The target is a DUF4351 domain-containing protein from unclassified Candidatus Kentron.

Target sequence: MMSQFARDITKTARQEALREGMRQGMQQGMRQGVQQGMQQGMRQGVQQGMQRGRQEGEAGLLLRLLSYRFHPLPDEITQRIHTADPNTIEAWAARILDAKSLDEVFGE

Starting minibinder: SLEELIERIIEAAFEVLDEIIKFFENPEKPVKSNFKEVAEKHGVSILVVYLYAIAIAGEKGNEEAKELLEVLASDPVLRGMVELAIESAKEALA

Predicted starting complex, target first:
């Protein structure tokens, strides 16, 4: 019968083969588009990760652009940006260049 | 596709490039802009258009844009987006 050591080696080799297969599938999906993965779960995971990364990135971009123009930013503004939904972030972004003050960006 | 999205973003960024350059000349003054209309026309995020316009300005030699891009890229959340924008700007200007 297979020893504990032999089972551990076999499990490790199988895990490495699975990891390499998934890496290759993710690369192929990226080459053919982010929504064309090998598996439905992989495609959904990439799509969800891109949405979260985009939302955090847009909040971060807005914060940095406002800081560049209206430094220093009050701490409550930083928190407000990080908790805002994407449509609110987009509305504020539309006013970055032509607002006369920080209050005008937020419509206040 | 991602390539088609980047092409739309680059087109939008070129349309607003002059406003971005004017902003860097005096960032404390308002700049009248049509960024919202341009972003909607191309179906892209306003903030992403800002990023790519800044990247194009930096690649064309604007030092303030380069400095801002370095600050943005120092943020681990933003670094991947910024690197892609810079590479895309290089390709568009090649």
């Amino acid at each position: 019968m297979m020893s504990q050591f032999a089972r551990d080696i076999t499990k490790t080799a199988r895990q490495e083969a699975l990891r390499e297969g998934m890496r290759q599938g993710m690369q192929q999906g990226m080459r053919q588009g982010v929504q064309q993965g090998m598996q439905q779960g992989m495609r959904q995971g990439v799509q969800q990760g891109m949405q979260r990364g985009r939302q955090e990135g847009e909040a971060g971009l807005l914060l940095r652009l406002l800081s560049y123009r209206f430094h220093p930013l009050p701490d409550e503004i930083t928190q407000r940006i990080h908790t805002a939904d994407p449509n609110t972030i987009e509305a504020w972004a539309a006013r970055i260049l032509d607002a006369k003050s920080l209050d005008e960006v937020f419509g206040e | 596709s991602l390539e088609e999205l980047i092409e739309r973003i680059i087109e939008a960024a070129f349309e607003v490039l002059d406003e971005i350059i004017k902003f860097f000349e005096n960032p404390e003054k308002p700049v009248k802009s049509n960024f919202k209309e341009v972003a909607e026309k191309h179906g892209v995020s306003i903030l992403v258009v800002y990023l790519y316009a800044i990247a194009i300005a930096g690649e064309k030699g604007n030092e303030e844009a380069k400095e801002l891009l370095e600050v943005l890229a120092s943020d681990p959340v933003l670094r991947g987006m910024v690197e892609l924008a810079i590479e895309s700007a290089k390709e568009a200007l090649a």

Nothing here was measured; all structures and effects on binding are computed predictions.

## Candidate 1: F23V, I46K

With F23V and I46K, the binder is predicted to bind far worse. Its Phe23, in helix 1, lies against target Tyr68, Arg69 and Leu97, whereas valine reaches only Tyr68. In helix 3, Lys46 adds a salt bridge to target Glu90, but the pose shifts and binder Tyr50 loses its hydrogen bond to the backbone of target Ala93. The bridge apparently cannot cover these losses, and the start remains the running best.

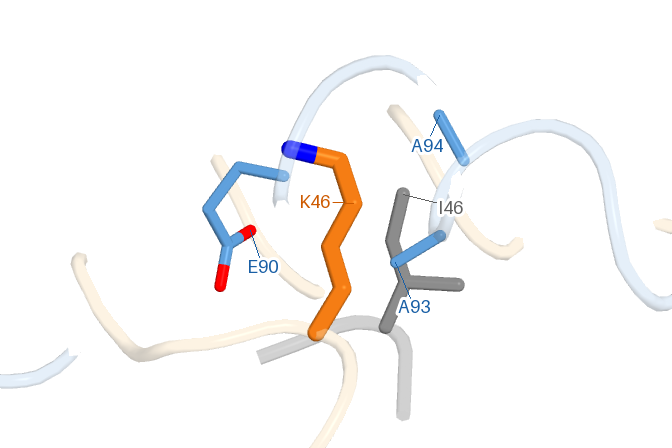
I46K, old side chain in gray and new in orange, with target Glu90, Ala93 and Ala94 in blue. Throughout, dashed lines are the polar contacts of just the one model drawn; some don't hold up in repeat predictions, and the text doesn't count them.

## Candidate 2: I46A, L47R

Against the running best, I46A with L47R likely loses heavily on predicted binding. These helix 3 neighbours normally meet at target Ala93, with Leu47 also covering target Glu58, Leu61 and Leu62. The variant cannot be placed reliably, plausibly because it trims one hydrophobic side chain and pushes a charge against leucines.

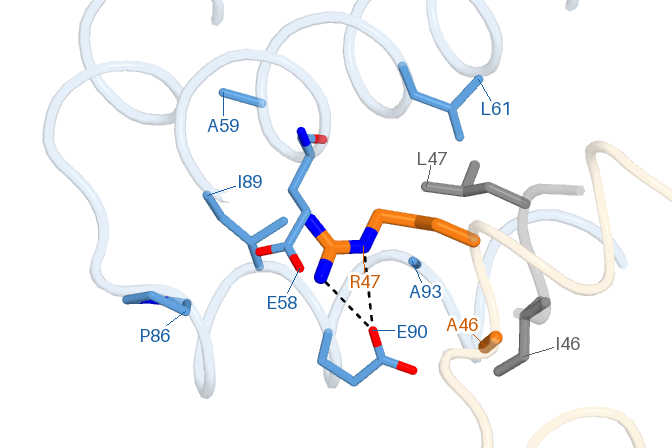
L47R and I46A near target Glu58, Leu61, Glu90 and Ala93.

## Candidate 3: F35I, E64K

Between the running best and the F35I/E64K variant, the better predicted binder is the variant. In helix 2, Phe35 rests on target Leu97, while isoleucine only grazes target Ala94. Position 64, in helix 4, skims target Tyr68 with either charge. These contacts do not explain the gain, but both edits go forward in the new running best.

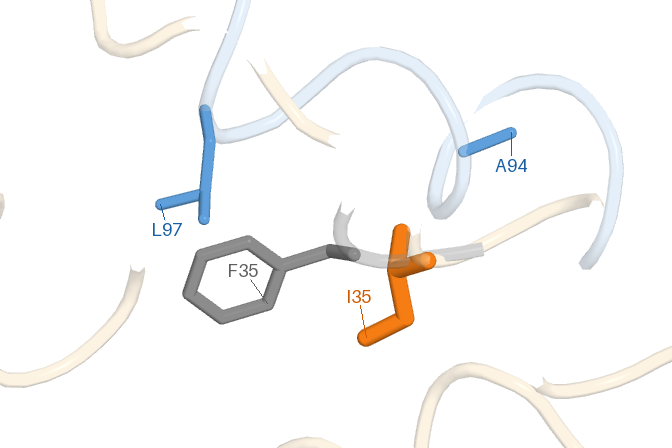
F35I beside target Ala94 and Leu97.

## Candidate 4: E28D, I46V

All told, the E28D/I46V variant is expected to bind about the same. Binder loop residue 28 stays acidic and just brushes target Arg69. Val46 keeps isoleucine's backbone hydrogen bond to target Glu90 and its packing on Glu90, Ala93 and Ala94, so a smaller branched side chain seems sufficient. A tie leaves the running best unchanged.

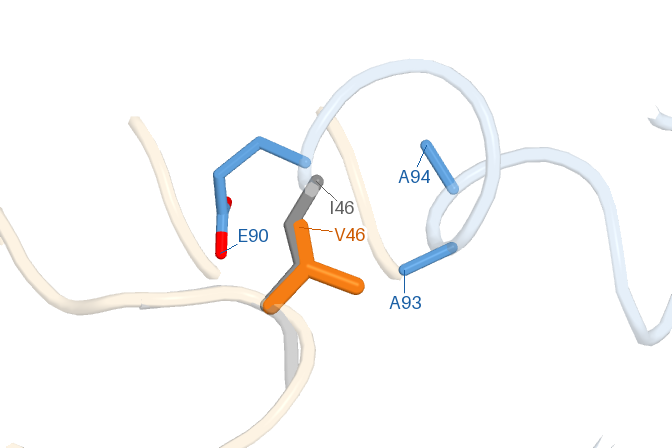
I46V with target Glu90, Ala93 and Ala94, the old binder overlaid on the new pose.

## Candidate 5: K36Q, K64L

If K36Q and K64L are made, predicted binding worsens. Gln36, in binder helix 2, sits on target Ala94 as lysine does, and Leu64 remains at the fringe of target Tyr68. Two positive charges disappear, which might matter, but the contacts offer no explanation.

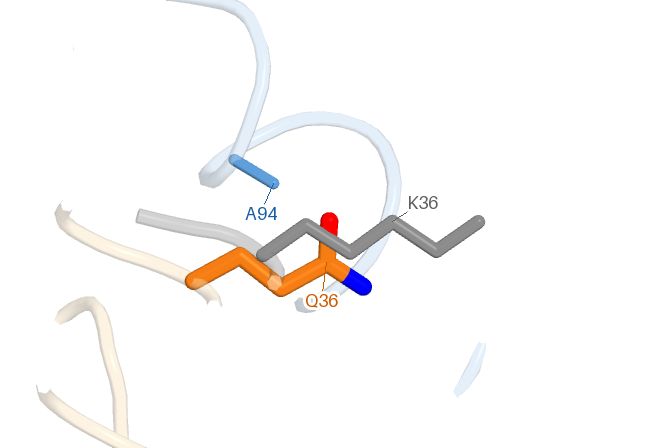
K36Q against target Ala94.

## Candidate 6: V31T, S33E

V31T with S33E is predicted to lose to the running best by a wide margin. The binder's loop holds target Leu97 through a backbone-to-backbone hydrogen bond from Val31 and packing from Ser33. Thr31 bonds to that backbone through its side chain instead, and Glu33 finds no lasting partner. The pose moves, and although binder Phe23 gains target Ile96, the loop's grip has probably loosened.

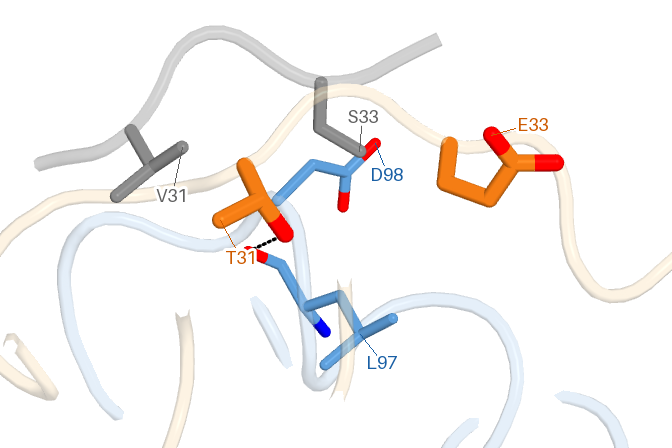
V31T and S33E alongside target Leu97 and Asp98.

## Candidate 7: E19F, F23Y

Of the running best and the E19F/F23Y variant, the running best is the better modelled binder. In helix 1, Tyr23 retains target Tyr68, Arg69 and Leu97, while residue 19 still hardly reaches Leu97. That leucine gains binder Ile20 and loses Ser33. The added hydroxyl may be awkward to bury, but the contacts leave the cause open.

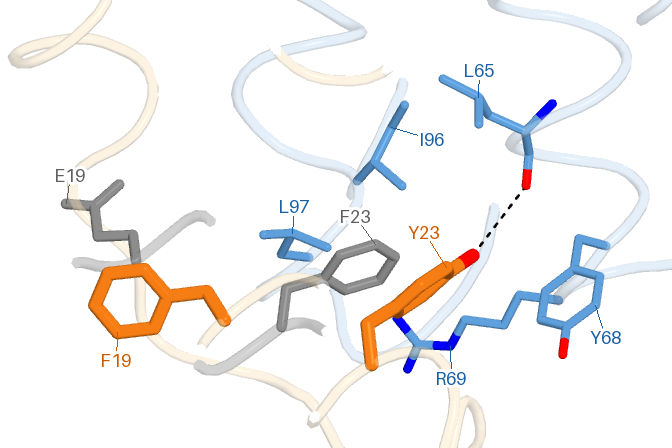
F23Y and E19F among target Leu65, Tyr68, Arg69, Ile96 and Leu97.

## Candidate 8: P30K, M81Y

Overall, the P30K/M81Y variant is computed to bind more weakly. The binder's Pro30 nestles against target Asp98, Ala99 and Lys100; lysine gives up Ala99. In helix 5, residue 81 trades a glancing contact with target Gly57 for one with Met38. The pose shifts, and binder Leu47 gains a backbone hydrogen bond to target Glu90. A floppier loop carrying positive charge beside target Lys100 could account for the loss.

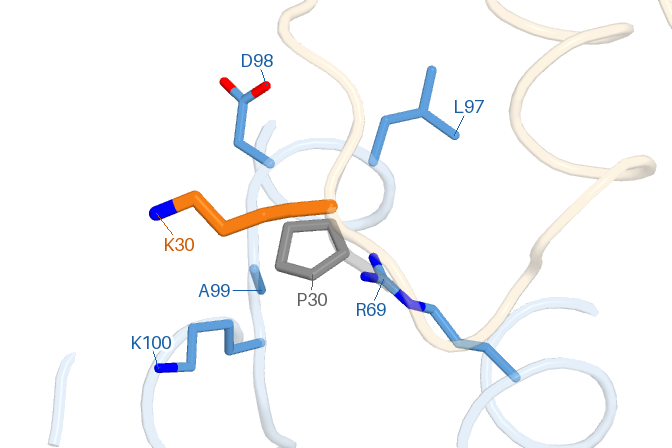
P30K with target Asp98, Ala99 and Lys100, the old binder overlaid on the new pose.

## Candidate 9: F24M, K64L

With F24M and K64L, the binder is expected to bind about equally well. Met24, in helix 1, leans on target Tyr68 as phenylalanine does and adds a backbone hydrogen bond to it, so the ring looks dispensable. Leu64 stays peripheral. Elsewhere, helix 1 gains packing on target Ile96 and Leu97, while binder Ser45 loses a hydrogen bond to target Glu90. Neither edit is kept.

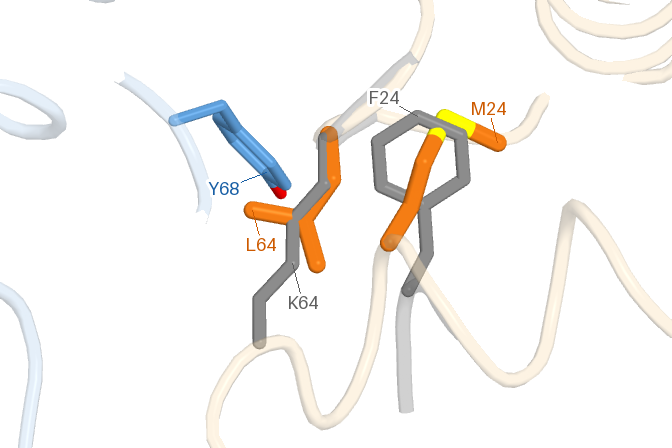
F24M and K64L around target Tyr68, the old binder overlaid on the new pose.

## Candidate 10: V31R, K32S

Against the running best, V31R with K32S likely ties on predicted binding. The binder's Arg31 preserves the backbone pairing with target Leu97 and extends it to Asp98, which residue 32 only skims before and after. Binder Glu28 gains a backbone hydrogen bond to target Arg69, while Ser45 loses its bond to target Glu90. Position 31 seems to work through its main chain, which would explain its tolerance of arginine.

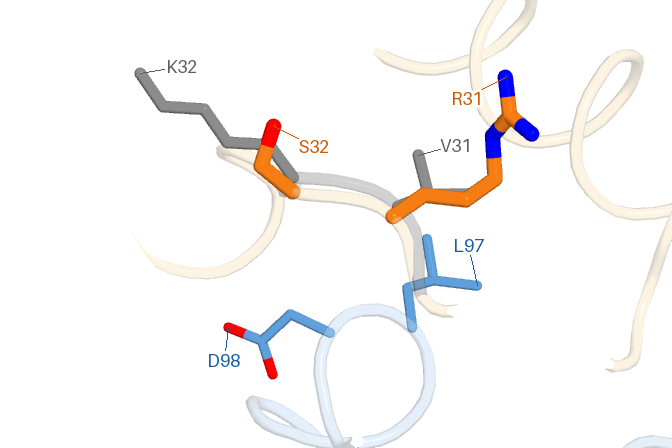
V31R and K32S beside target Leu97 and Asp98.

## Candidate 11: F23V, L78F

Between the running best and the F23V/L78F variant, the stronger predicted binder is the running best. Val23 loses target Tyr68, while Phe78, in helix 5, covers target Gly57, Gly60 and Leu61 just as leucine does. Packing on target Ala99 and Glu56 also goes, though binder Phe24 gains a backbone hydrogen bond to Tyr68. Valine again looks too short to replace Phe23, but L78F may share the blame.

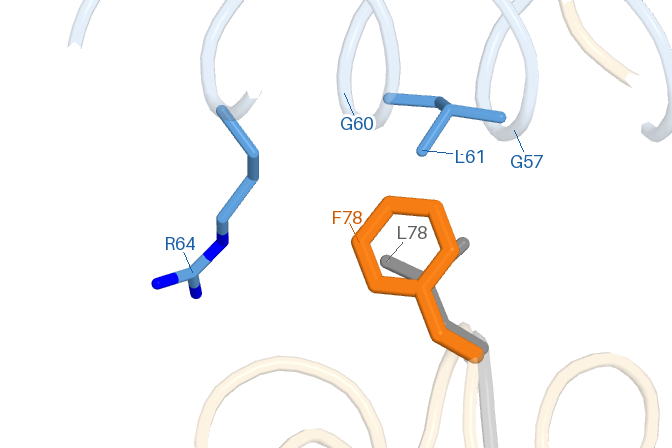
L78F with target Gly57, Gly60, Leu61 and Arg64, the old binder overlaid on the new pose.

## Candidate 12: P27I, P30D

The P27I/P30D variant is modelled as binding far more weakly. The binder's Pro27 normally rests on target Tyr68, its backbone bonded to Arg69, while Pro30 meets target Asp98 through Lys100. No dependable pose emerges. Removing both prolines may slacken the loop, and Asp30 could repel target Asp98.

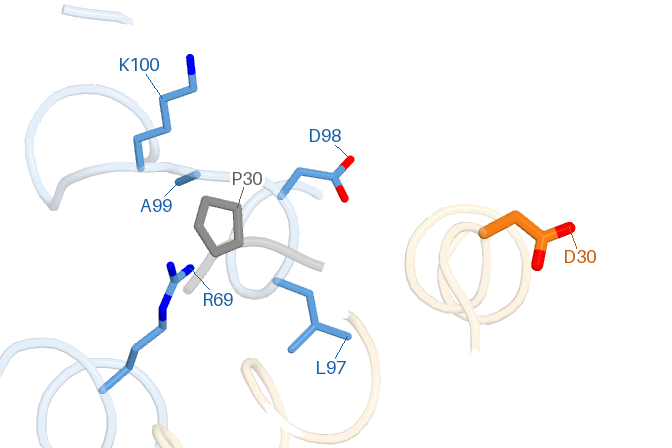
P30D near target Asp98, Ala99 and Lys100, the variant overlaid on the earlier pose.

## Candidate 13: P27W, S45Y

If P27W and S45Y are made, predicted binding falls sharply. Bulky rings replace two compact binder loop residues: Pro27 against target Tyr68, and Ser45, hydrogen bonded to target Glu90. Crowding is a reasonable guess, but the variant's placement is too uncertain to read new contacts.

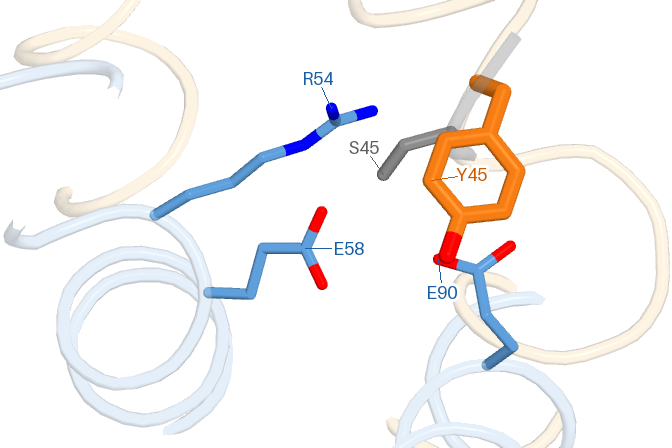
S45Y near target Arg54, Glu58 and Glu90, the variant overlaid on the earlier pose.

## Candidate 14: S45K, Y50V

S45K with Y50V is expected to lose badly to the running best. Tyr50, in binder helix 3, spans target Leu65, Ala93, Ile96 and Leu97 and hydrogen bonds to the Ala93 backbone. Valine has neither the reach nor the hydroxyl, so it probably leaves a hollow, while Lys45 may disturb serine's link to target Glu90. There is no trustworthy pose to check either idea.

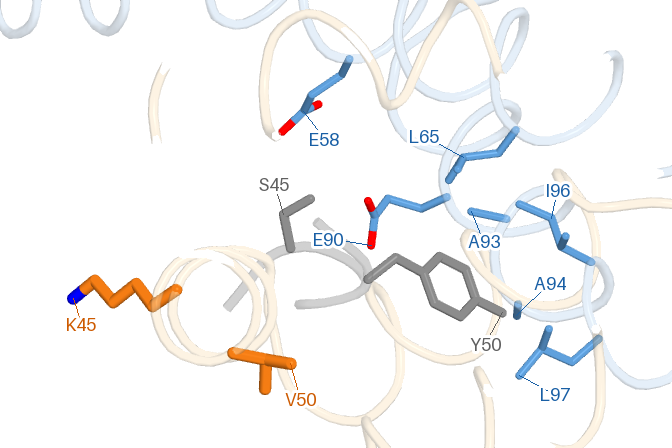
Y50V and S45K with target Leu65, Glu90, Ala93, Ile96 and Leu97, the variant overlaid on the earlier pose.

## Candidate 15: K29P, I46A

Of the running best and the K29P/I46A variant, the running best is computed to bind better. Binder loop residue 29 stays at the edge of target Arg69. Ala46 keeps the backbone bond to target Glu90 but loses its packing there and on Ala93 and Ala94. The pose shifts, with binder Ile35 now meeting Ala94. A lone methyl group seems too little where valine suffices, though the new proline could also contribute.

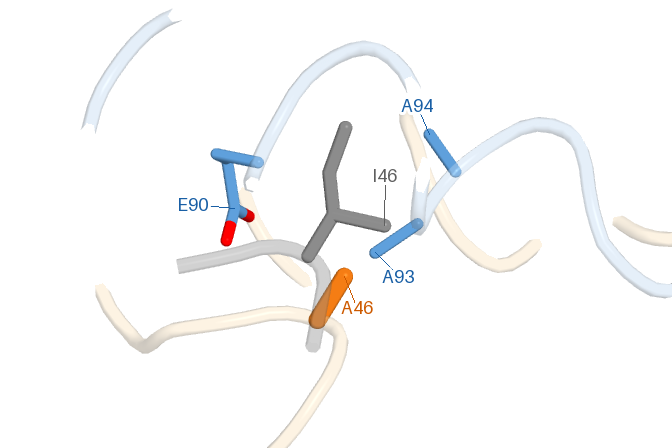
I46A facing target Glu90, Ala93 and Ala94.

## Candidate 16: K32Y, L68V

All told, the K32Y/L68V variant has weaker predicted binding. Locally little changes: Tyr32 grazes target Asp98 as lysine does, and Val68, in binder helix 4, still contacts target Tyr68. Elsewhere, binder Pro30, Lys36 and Ser45 let go of target Ala99, Ala94 and Glu90, respectively. These scattered losses may explain the result, but cannot be assigned to either edit.

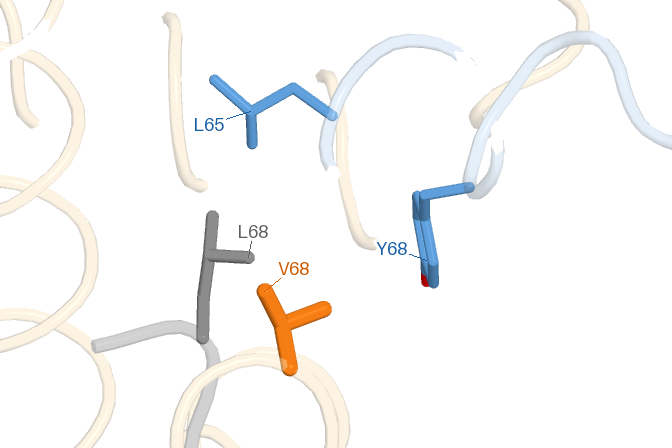
L68V beside target Leu65 and Tyr68.

## Candidate 17: E19V, V48D

With E19V and V48D, the binder is predicted to bind better. Val48, in helix 3, has no consistent partner, whereas aspartate forms a salt bridge with target Arg54. Residue 19 stays marginal to target Leu97. Binder Glu28 and Leu47 gain backbone hydrogen bonds to target Arg69 and Glu90, respectively, while Pro30 loses target Ala99. The new charge pair is the likeliest cause, although no variant isolates it. Both edits join the running best.

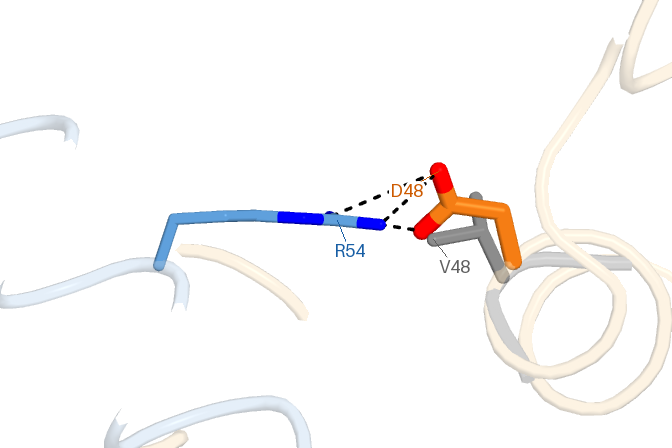
V48D with target Arg54, the old binder overlaid on the new pose.

## Candidate 18: I20Y, K36W

Against this running best, I20Y with K36W likely loses on modelled binding. Tyr20, in helix 1, settles onto target Leu97, which isoleucine only brushes, and Trp36 keeps lysine's contact with target Ala94. The pose shifts, restoring binder Pro30 to target Ala99 but breaking the bond from binder Glu28 to target Arg69. The larger rings may be accommodated at the expense of the overall fit.

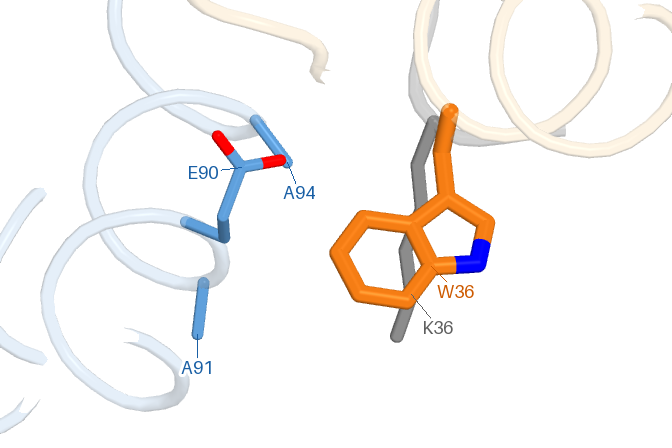
K36W near target Glu90, Ala91 and Ala94.

## What this target wants

The best design overall is candidate 17, which carries E19V, F35I, V48D and E64K. It is predicted to bind far better than the start, with a confidently modelled interface.

Final sequence: SLEELIERIIEAAFEVLDVIIKFFENPEKPVKSNIKEVAEKHGVSILDVYLYAIAIAGEKGNEKAKELLEVLASDPVLRGMVELAIESAKEALA

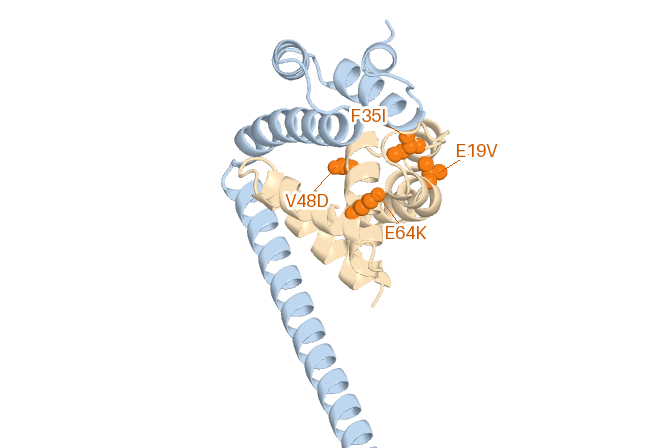
The final complex, target pale blue and binder pale orange, with side chains that differ from the start as orange spheres.

The predictions favor a hydrophobic core on binder helix 3: isoleucine or valine at 46 over target Ala93 and Ala94, Leu47 against target Leu61 and Leu62, and Tyr50 reaching target Leu65, Ile96 and Leu97. Beside it, they favor Phe23 and a sizeable nonpolar residue at 24 against target Tyr68. The binder's loop does best with Pro27, Pro30, a small Ser33 and backbone pairing from residue 31 to target Leu97.

Around this core, the favored design pairs binder Ser45 with target Glu90 and Asp48 with target Arg54, and keeps its own Lys36, Leu68 and Leu78. Binder Leu72 and Asp75 also engage target Arg64, though neither is varied.

The predictions argue against sharply shrinking the core side chains, putting charge at binder positions 30, 33, 46 or 47, replacing the loop prolines, or adding bulky rings where contact already exists. Since the edits all come in pairs, each single-position preference remains an inference.